The target is the bacterial D-alanine--poly(phosphoribitol) ligase subunit 2.

Target sequence: MMRETSALSACKDSVRAFLAANFYVGDVAGLNDDSSLIDQGIIDSTGVLEVVGFIEQTFGIAVDDCELLPENLDTIEGIAAYVIRKQHEPAPTDALVRVT

Starting binder sequence: QRERRRIYRKLKRIIIKILKIFDAEFRKIRQALKNSPDPEARREFREAEWAAARIARRMLRILEKLFGKDQ

Backbone model:
Amino acid sequence: MMRETSALSACKDSVRAFLAANFYVGDVAGLNDDSSLIDQGIIDSTGVLEVVGFIEQTFGIAVDDCELLPENLDTIEGIAAYVIRKQHEPAPTDALVRVT
Amino acid sequence: QRERRRIYRKLKRIIIKILKIFDAEFRKIRQALKNSPDPEARREFREAEWAAARIARRMLRILEKLFGKDQ
Repeated sequence: MMRETSALSACKDSVRAFLAANFYVGDVAGLNDDSSLIDQGIIDSTGVLEVVGFIEQTFGIAVDDCELLPENLDTIEGIAAYVIRKQHEPAPTDALVRVT
Repeated sequence: QRERRRIYRKLKRIIIKILKIFDAEFRKIRQALKNSPDPEARREFREAEWAAARIARRMLRILEKLFGKDQ
């Protein structure tokens, strides 16, 4: 298994805790990090809205509507990686783009 | 005003209720596709569920802009 950073691991734990508290997942420890949350029935379209609200509030990031995609947010691994990327990127304004 | 907050809450509940109705039907389709040997059909349907979430979020944000802040 690839070694993951402590920041990534902490983010995954936070996401797992949220899922366990708000959705019917049974055994959160048995939930694979790369399993589709939609396909497994853990979340649905309403659940996506709840997950996005949680990550915005908890991790202080903004999720754009165009980023609500399964490749970004449909797995615990994907959510955690997405959060880490957003926390380390300047999300609102790029000095070279649309700056006058 | 209190009336604008009531309208906001009512419309927000309606949007969420509609999405939950869609989710109940989406669940039936997802279960039928779960045993399908066609992974592309499952992927495309998963993307449709995500599109429904995006549309609902957009509607809720528009609603908040129109009614959600006090005057």

All structures here are computed, so every effect on binding is a prediction rather than a measurement.

## Step 1: D23P

Asp23, in the binder's first helix, lies against the target's Asp44 and hydrogen-bonds to the backbone and side chains of Ser45 and Thr46. Swap in D23P and the design ends up a far weaker binder in the prediction.

Pro23 keeps only the contact with Asp44, and the binder's Leu19 also comes away from the target. Aspartate is well suited to accepting hydrogen bonds at the start of a helix, where Ser45 and Thr46 sit, and this probably outweighs the like charge of Asp44. Proline cannot do that job and may distort its own helix.

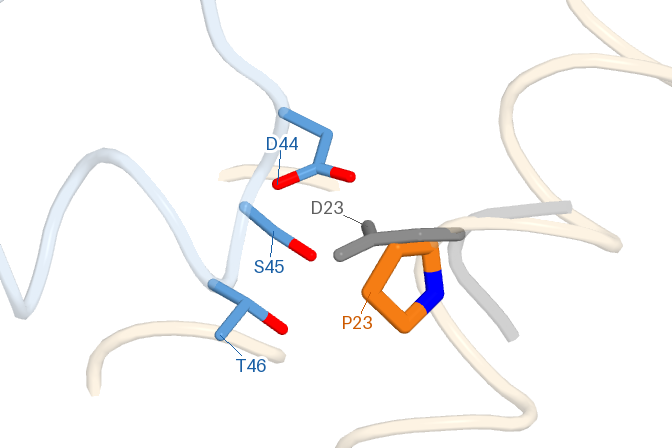
D23P beside Asp44, Ser45 and Thr46, with the old side chain gray, the new one orange and the target's residues blue. Each close-up shows one of several predicted models, with close polar atoms joined by dashes; some don't hold up in repeat predictions, and the text doesn't count them.

## Step 2: R57F

Arg57, in the binder's second helix, rests on the target's Leu49 and Leu68, forms salt bridges with Glu56 and Asp65, and hydrogen-bonds to the Val63 backbone. After R57F, the binder is predicted to bind more tightly, and this becomes the best design so far.

Phe57 keeps both leucine contacts and lies against Val52, Val63 and Asp65, while the binder's Arg61 shifts its salt bridge from Asp65 to Glu56. Despite its acidic rim, this patch is largely hydrophobic, and covering it with a ring seems worth more than the arginine's polar bonds.

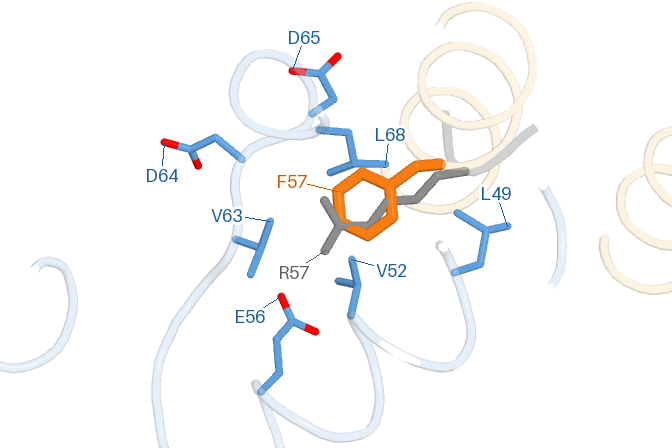
R57F with the target's Leu49, Val52, Glu56, Val63, Asp65 and Leu68.

## Step 3: W50F

The binder's Trp50 occupies a pocket lined by the target's Ile38, Val48, Leu68, Leu69, Pro70, Leu73 and Asp74. Relative to the best design so far, W50F makes the predicted interaction stronger, and it is carried forward.

Phe50 touches the same residues, so its own contacts do not explain the gain. The smaller ring may fit more easily and let the helix settle, which would agree with a new contact between the binder's Phe45 and the target's Ile38.

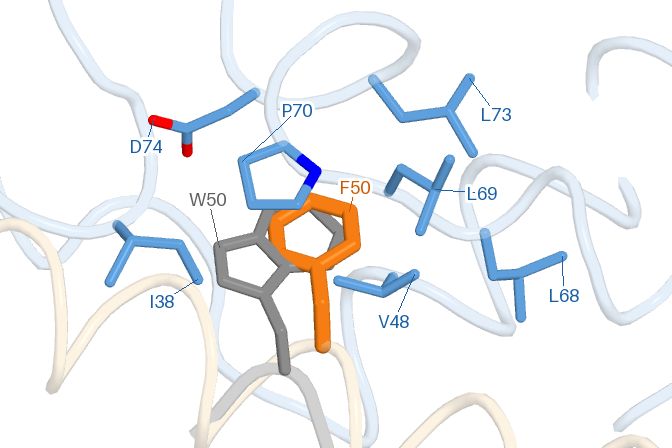
W50F among the target's Ile38, Val48, Leu68, Leu69, Pro70, Leu73 and Asp74.

## Step 4: E64Y

Glu64, late in the binder's second helix, has no lasting contact with the target. Swap in E64Y and the design is predicted to bind much like the best design so far.

Tyr64 finds no partner either, which probably explains the lack of effect. The change is not kept.

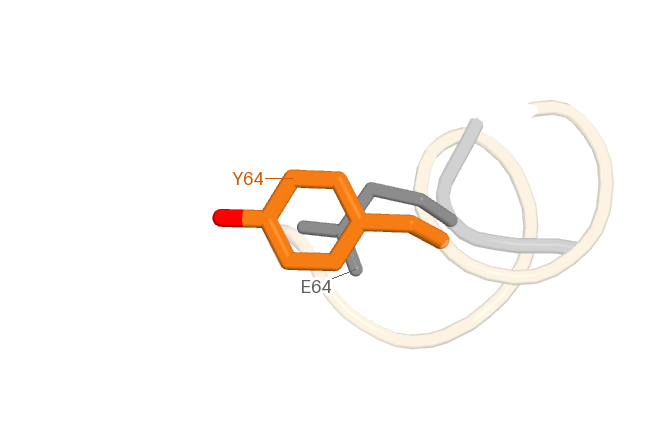
E64Y, with no target residue near enough to draw.

## Step 5: R46Y

The binder's Arg46 lies along the target's Ile38 and Asp39 and forms salt bridges with Asp39 and Asp74. After R46Y, the binder is expected to bind far more loosely, so Arg46 stays.

Tyr46 touches Ile38 and Pro70 but cannot replace the salt bridges, and the binder's Arg30 and Phe45 lose contacts too. Unlike position 57, this site appears to need a positive charge between its aspartates.

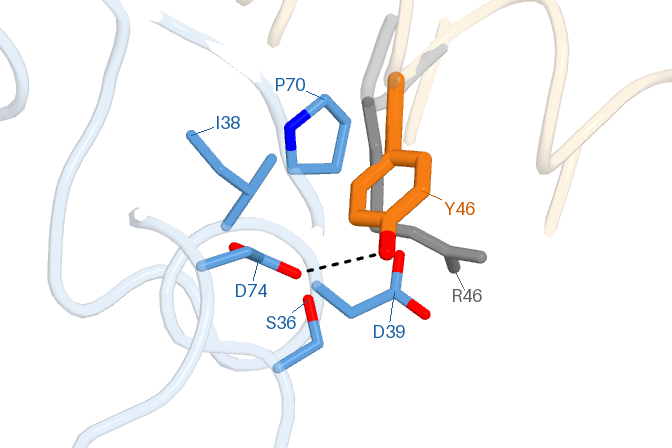
R46Y with the target's Ile38, Asp39, Pro70 and Asp74.

## Step 6: F26Y, F50Y, A52V and K65A

On the binder, Phe50 fills the pocket, Phe26 and Ala52 graze the target's Ser45, and Lys65 makes no regular contact. Relative to the best design so far, F26Y, F50Y, A52V and K65A together make the modelled interaction weaker, and they are dropped.

Tyr50 keeps the pocket contacts and adds hydrogen bonds to the backbone of Leu73 and Asp74. Val52 leans on Ser45, Tyr26 and Ala65 stay clear of the target, and the binder's Asp23 loses its bond to the Ser45 side chain. Burying a hydroxyl or crowding Ser45 could be costly, but no single change can be blamed.

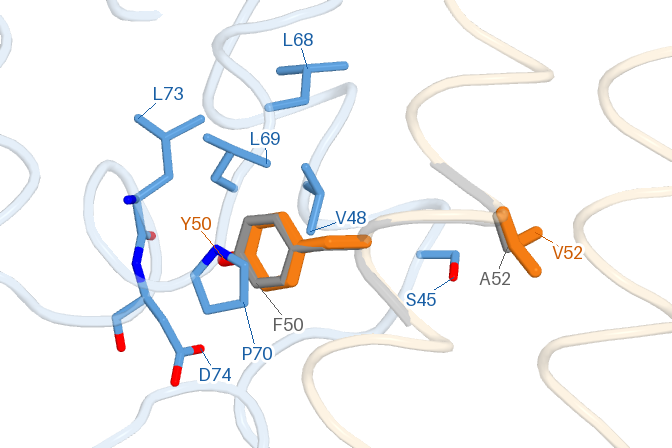
F50Y and A52V with the target's Ser45, Val48, Leu68, Leu73 and Asp74.

## Step 7: L19Q

Leu19, in the binder's first helix, covers the target's Ser45, Thr46 and Leu49. Swap in L19Q and the design ends up a weaker predicted binder, so the leucine remains.

Gln19 hydrogen-bonds to Ser45 and touches Thr46 but leaves Leu49, and the binder's Glu49 loses hydrogen bonds to Ser45. The amide probably competes for a serine that already has partners while giving up useful hydrophobic contact.

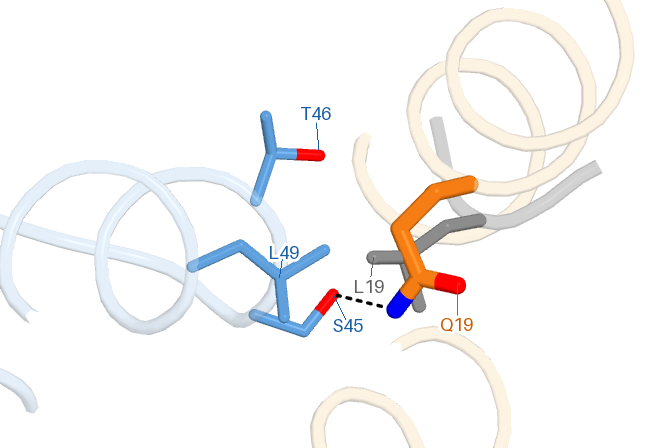
L19Q with the target's Ser45, Thr46 and Leu49.

## Step 8: L19N, R54Y, F57L and R61Q

The binder's Leu19 covers the target's Ser45, Thr46 and Leu49, and Phe57 spans its hydrophobic patch. Arg54 lies on Asp65 and Leu68 and bonds to the Leu68 backbone, while Arg61 only skims Val63 to Asp65. After L19N, R54Y, F57L and R61Q, the binder is predicted to bind much more loosely, and none is kept.

Asn19 trades packing for hydrogen bonds to Ser45 and Thr46. Tyr54 loses Leu68, Leu57 no longer reaches Leu49, Val52 or Val63, and Gln61 merely brushes Asp65. Lost hydrophobic contact on both helices is a plausible cause, though the changes cannot be separated.

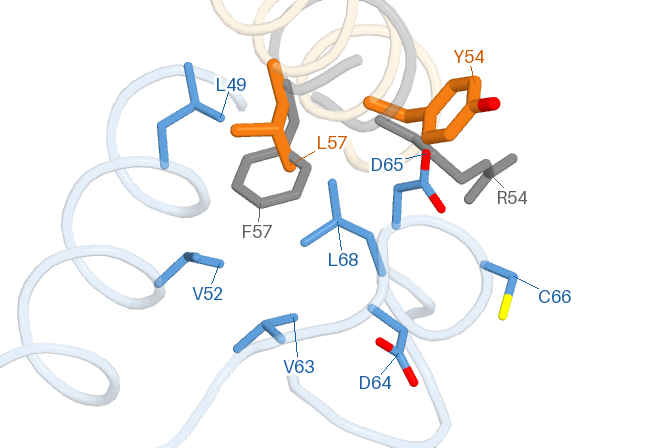
F57L and R54Y with the target's Leu49, Val52, Val63, Asp65 and Leu68.

## Step 9: K12Y, L19K, F50W and L60D

The binder's Lys12 has no stable partner, Leu19 sits over the target's Ser45, Thr46 and Leu49, Phe50 is in the pocket, and Leu60 grazes Leu49. Relative to the best design so far, K12Y, L19K, F50W and L60D make the computed interaction far weaker, and the set is discarded.

Tyr12, Lys19 and Asp60 all fail to hold on to the target, and the binder's Asp23 loses part of its grip on Asp44 and Ser45. Trp50 keeps the pocket contacts but undoes the favorable change of step 3. Charges in place of leucines near the target's Leu49 probably add to the loss.

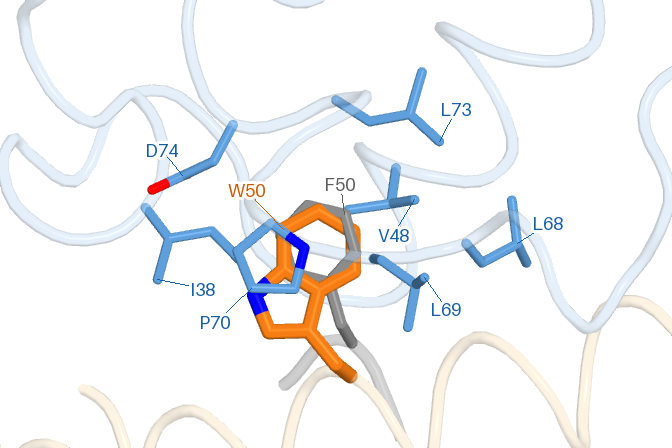
F50W among the target's Ile38, Val48, Leu68, Leu69, Pro70, Leu73 and Asp74.

## Step 10: L19Y

This step again replaces the binder's Leu19, which touches the target's Ser45, Thr46 and Leu49. Swap in L19Y and the expected result is a weaker binder, so the change is set aside.

Tyr19 only brushes Ser45 and Thr46 and misses Leu49, while the binder's Phe57 slips off Val63. A larger side chain gives less contact here, suggesting that leucine's shape matters along with its nonpolar character.

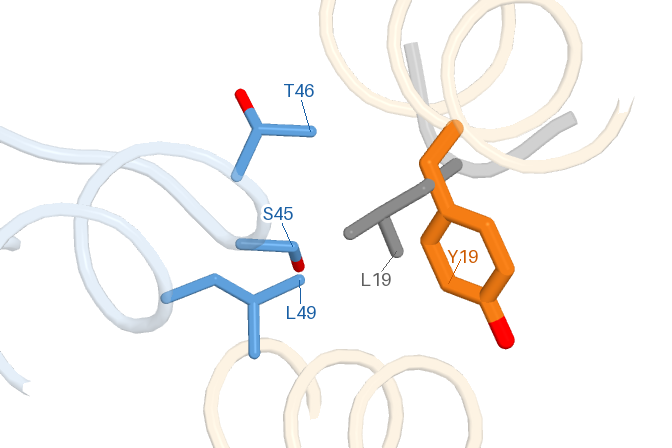
L19Y with the target's Ser45, Thr46 and Leu49.

## Step 11: A52T

Ala52, in the binder's second helix, is just within reach of the target's Ser45. After A52T, the binder is expected to bind about as before, and alanine is retained.

Thr52 makes firmer contact with Ser45, but the binder's Asp23 loses its bond to that side chain, as it did with Val52 present in step 6. The gain and loss may cancel.

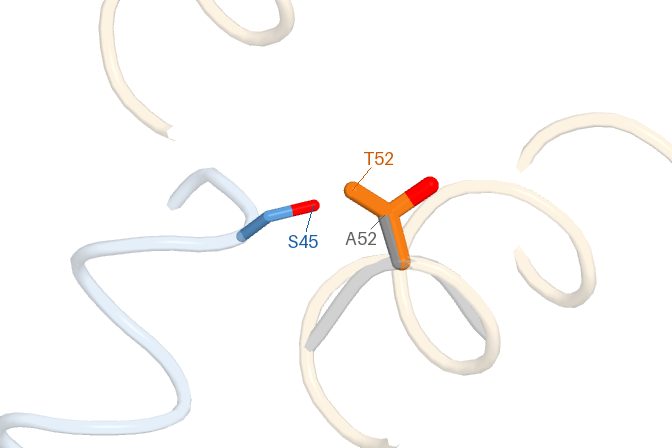
A52T beside the target's Ser45.

## Step 12: E49D

The binder's Glu49 lies against the target's Ile38 and hydrogen-bonds to Ser45 through both backbone and side chain. Relative to the best design so far, E49D makes the predicted interaction weaker and is not adopted.

Asp49 still touches Ile38 and bonds to Ser45, but no longer reaches the serine's backbone. The binder's Phe45 and Arg30 also leave Ile38 and Gly41. The shorter side chain probably spans this gap less well.

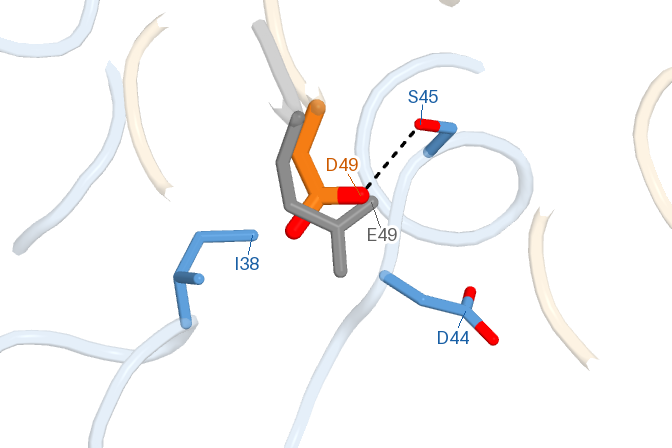
E49D with the target's Ile38, Asp44 and Ser45.

## Step 13: A53F

The binder's Ala53 sits close against the target's Ser45 and Val48. Swap in A53F and the design ends up a weaker binder in the model, so Ala53 stays.

Phe53 adds contact with Ile38, but the binder's Asp23 loses hydrogen bonds to both Ser45 and Thr46. The ring appears too bulky, disturbing a neighboring anchor for a modest gain in packing.

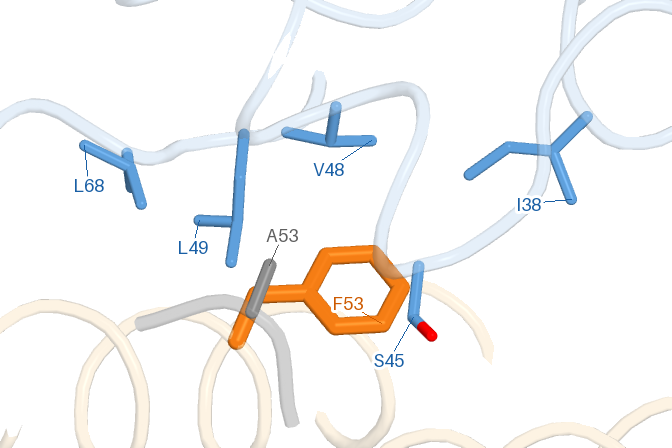
A53F with the target's Ile38, Ser45, Val48, Leu49 and Leu68.

## Step 14: E49M, L60I, L63A and E64Y

On the binder, Glu49 touches the target's Ile38 and bonds to Ser45, Leu60 skims Leu49, and Leu63 and Glu64 have no steady partners. After E49M, L60I, L63A and E64Y, the binder is predicted to bind more tightly, and the combination becomes the best design so far.

Met49 lies across Ile38, Asp44 and Ser45 and keeps its backbone hydrogen bond to the serine. It has glutamate's reach without a negative charge near Asp44. Ile60 and Tyr64 meet Val99 and Val97 in the target's C-terminal tail, while Ala63 makes no contact. E64Y alone made no real difference in step 4, so any benefit from it seems to depend on the others. The credit belongs to the group.

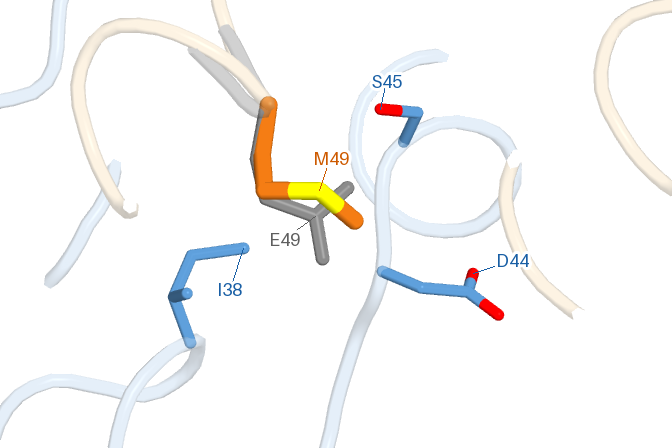
E49M with the target's Ile38, Asp44 and Ser45.

## Step 15: L19P, F22A, E47M and A53Q

The binder's Leu19, Phe22 and Ala53 all touch the target's Ser45, with Leu19 also on Thr46 and Leu49, and Ala53 on Val48. Glu47 grazes Pro70. Relative to the best design so far, L19P, F22A, E47M and A53Q make the modelled interaction far weaker, and all are dropped.

Gln53 hydrogen-bonds to the target's backbone between Asp44 and Leu49, and Met47 rests on Pro70. However, Pro19 keeps only Ser45, Ala22 loses contact, and the binder's Asp23 gives up Asp44 and the Ser45 backbone. A proline within the helix and crowding at position 53 are both plausible causes.

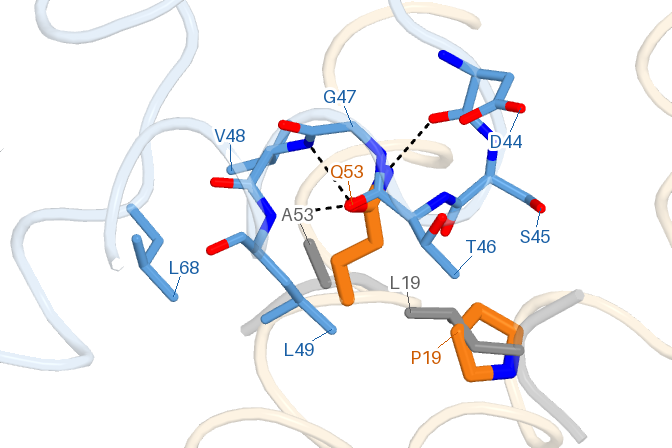
A53Q and L19P with the target's residues from Asp44 to Leu49, and Leu68.

## Step 16: Q1S

Gln1, at the binder's N-terminus, does not engage the target. Swap in Q1S and the predicted binding is about the same as for the best design so far.

Ser1 is also away from the interface, so little effect would be expected. The change is not kept.

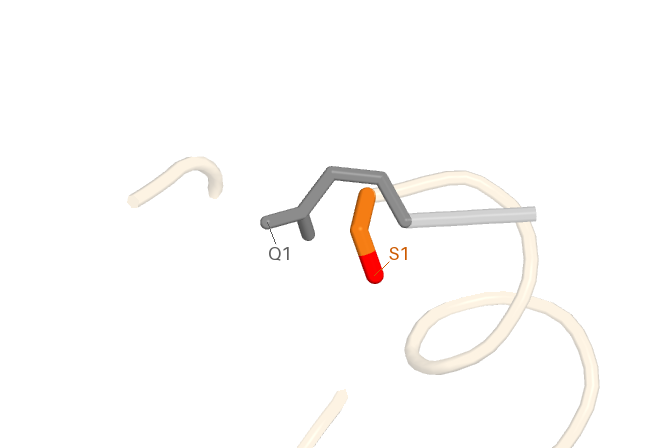
Q1S, with no target residue close enough to show.

## The final design

The best design overall comes from step 14 and carries E49M, W50F, R57F, L60I, L63A and E64Y. It is predicted to bind far better than the starting design, with a confidently modelled interface.

Final binder sequence: QRERRRIYRKLKRIIIKILKIFDAEFRKIRQALKNSPDPEARREFREAMFAAARIAFRMIRIAYKLFGKDQ

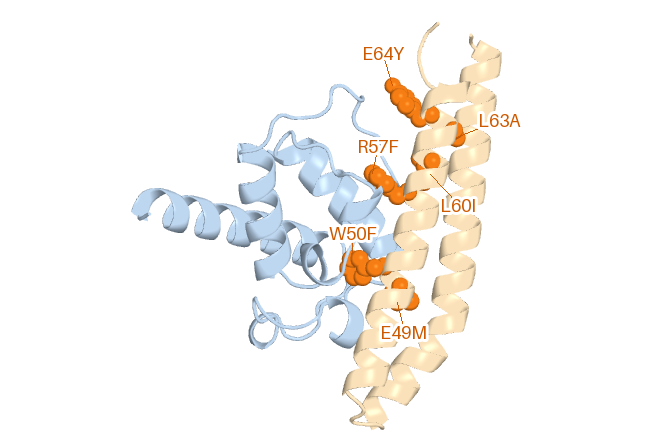
The final complex, with the target pale blue, the binder pale orange and the side chains that differ from the start as orange spheres.

## What this target wants

The predictions favor a hydrophobic center held by polar anchors. The binder's Phe50 suits the pocket around the target's Ile38, Val48 and Leu68 to Asp74 better than tryptophan does, and Phe57 suits the patch of Leu49, Val52, Val63 and Leu68 better than arginine. The anchors are the binder's Asp23, hydrogen-bonded to Ser45 and Thr46, and Arg46, paired with Asp39 and Asp74.

Around the target's Ser45, the models favor leucine at binder position 19, a small residue at 53, and a long side chain at 49. Met49, and the contacts of Ile60 and Tyr64 with the target's tail, have support only as a group.

The changes to avoid are proline at the first helix's contact positions, polar or aromatic replacements for Leu19, bulk at 53, and loss of the charge at 46. New hydrogen bonds or contacts are a poor guide on their own, especially when they disturb Asp23.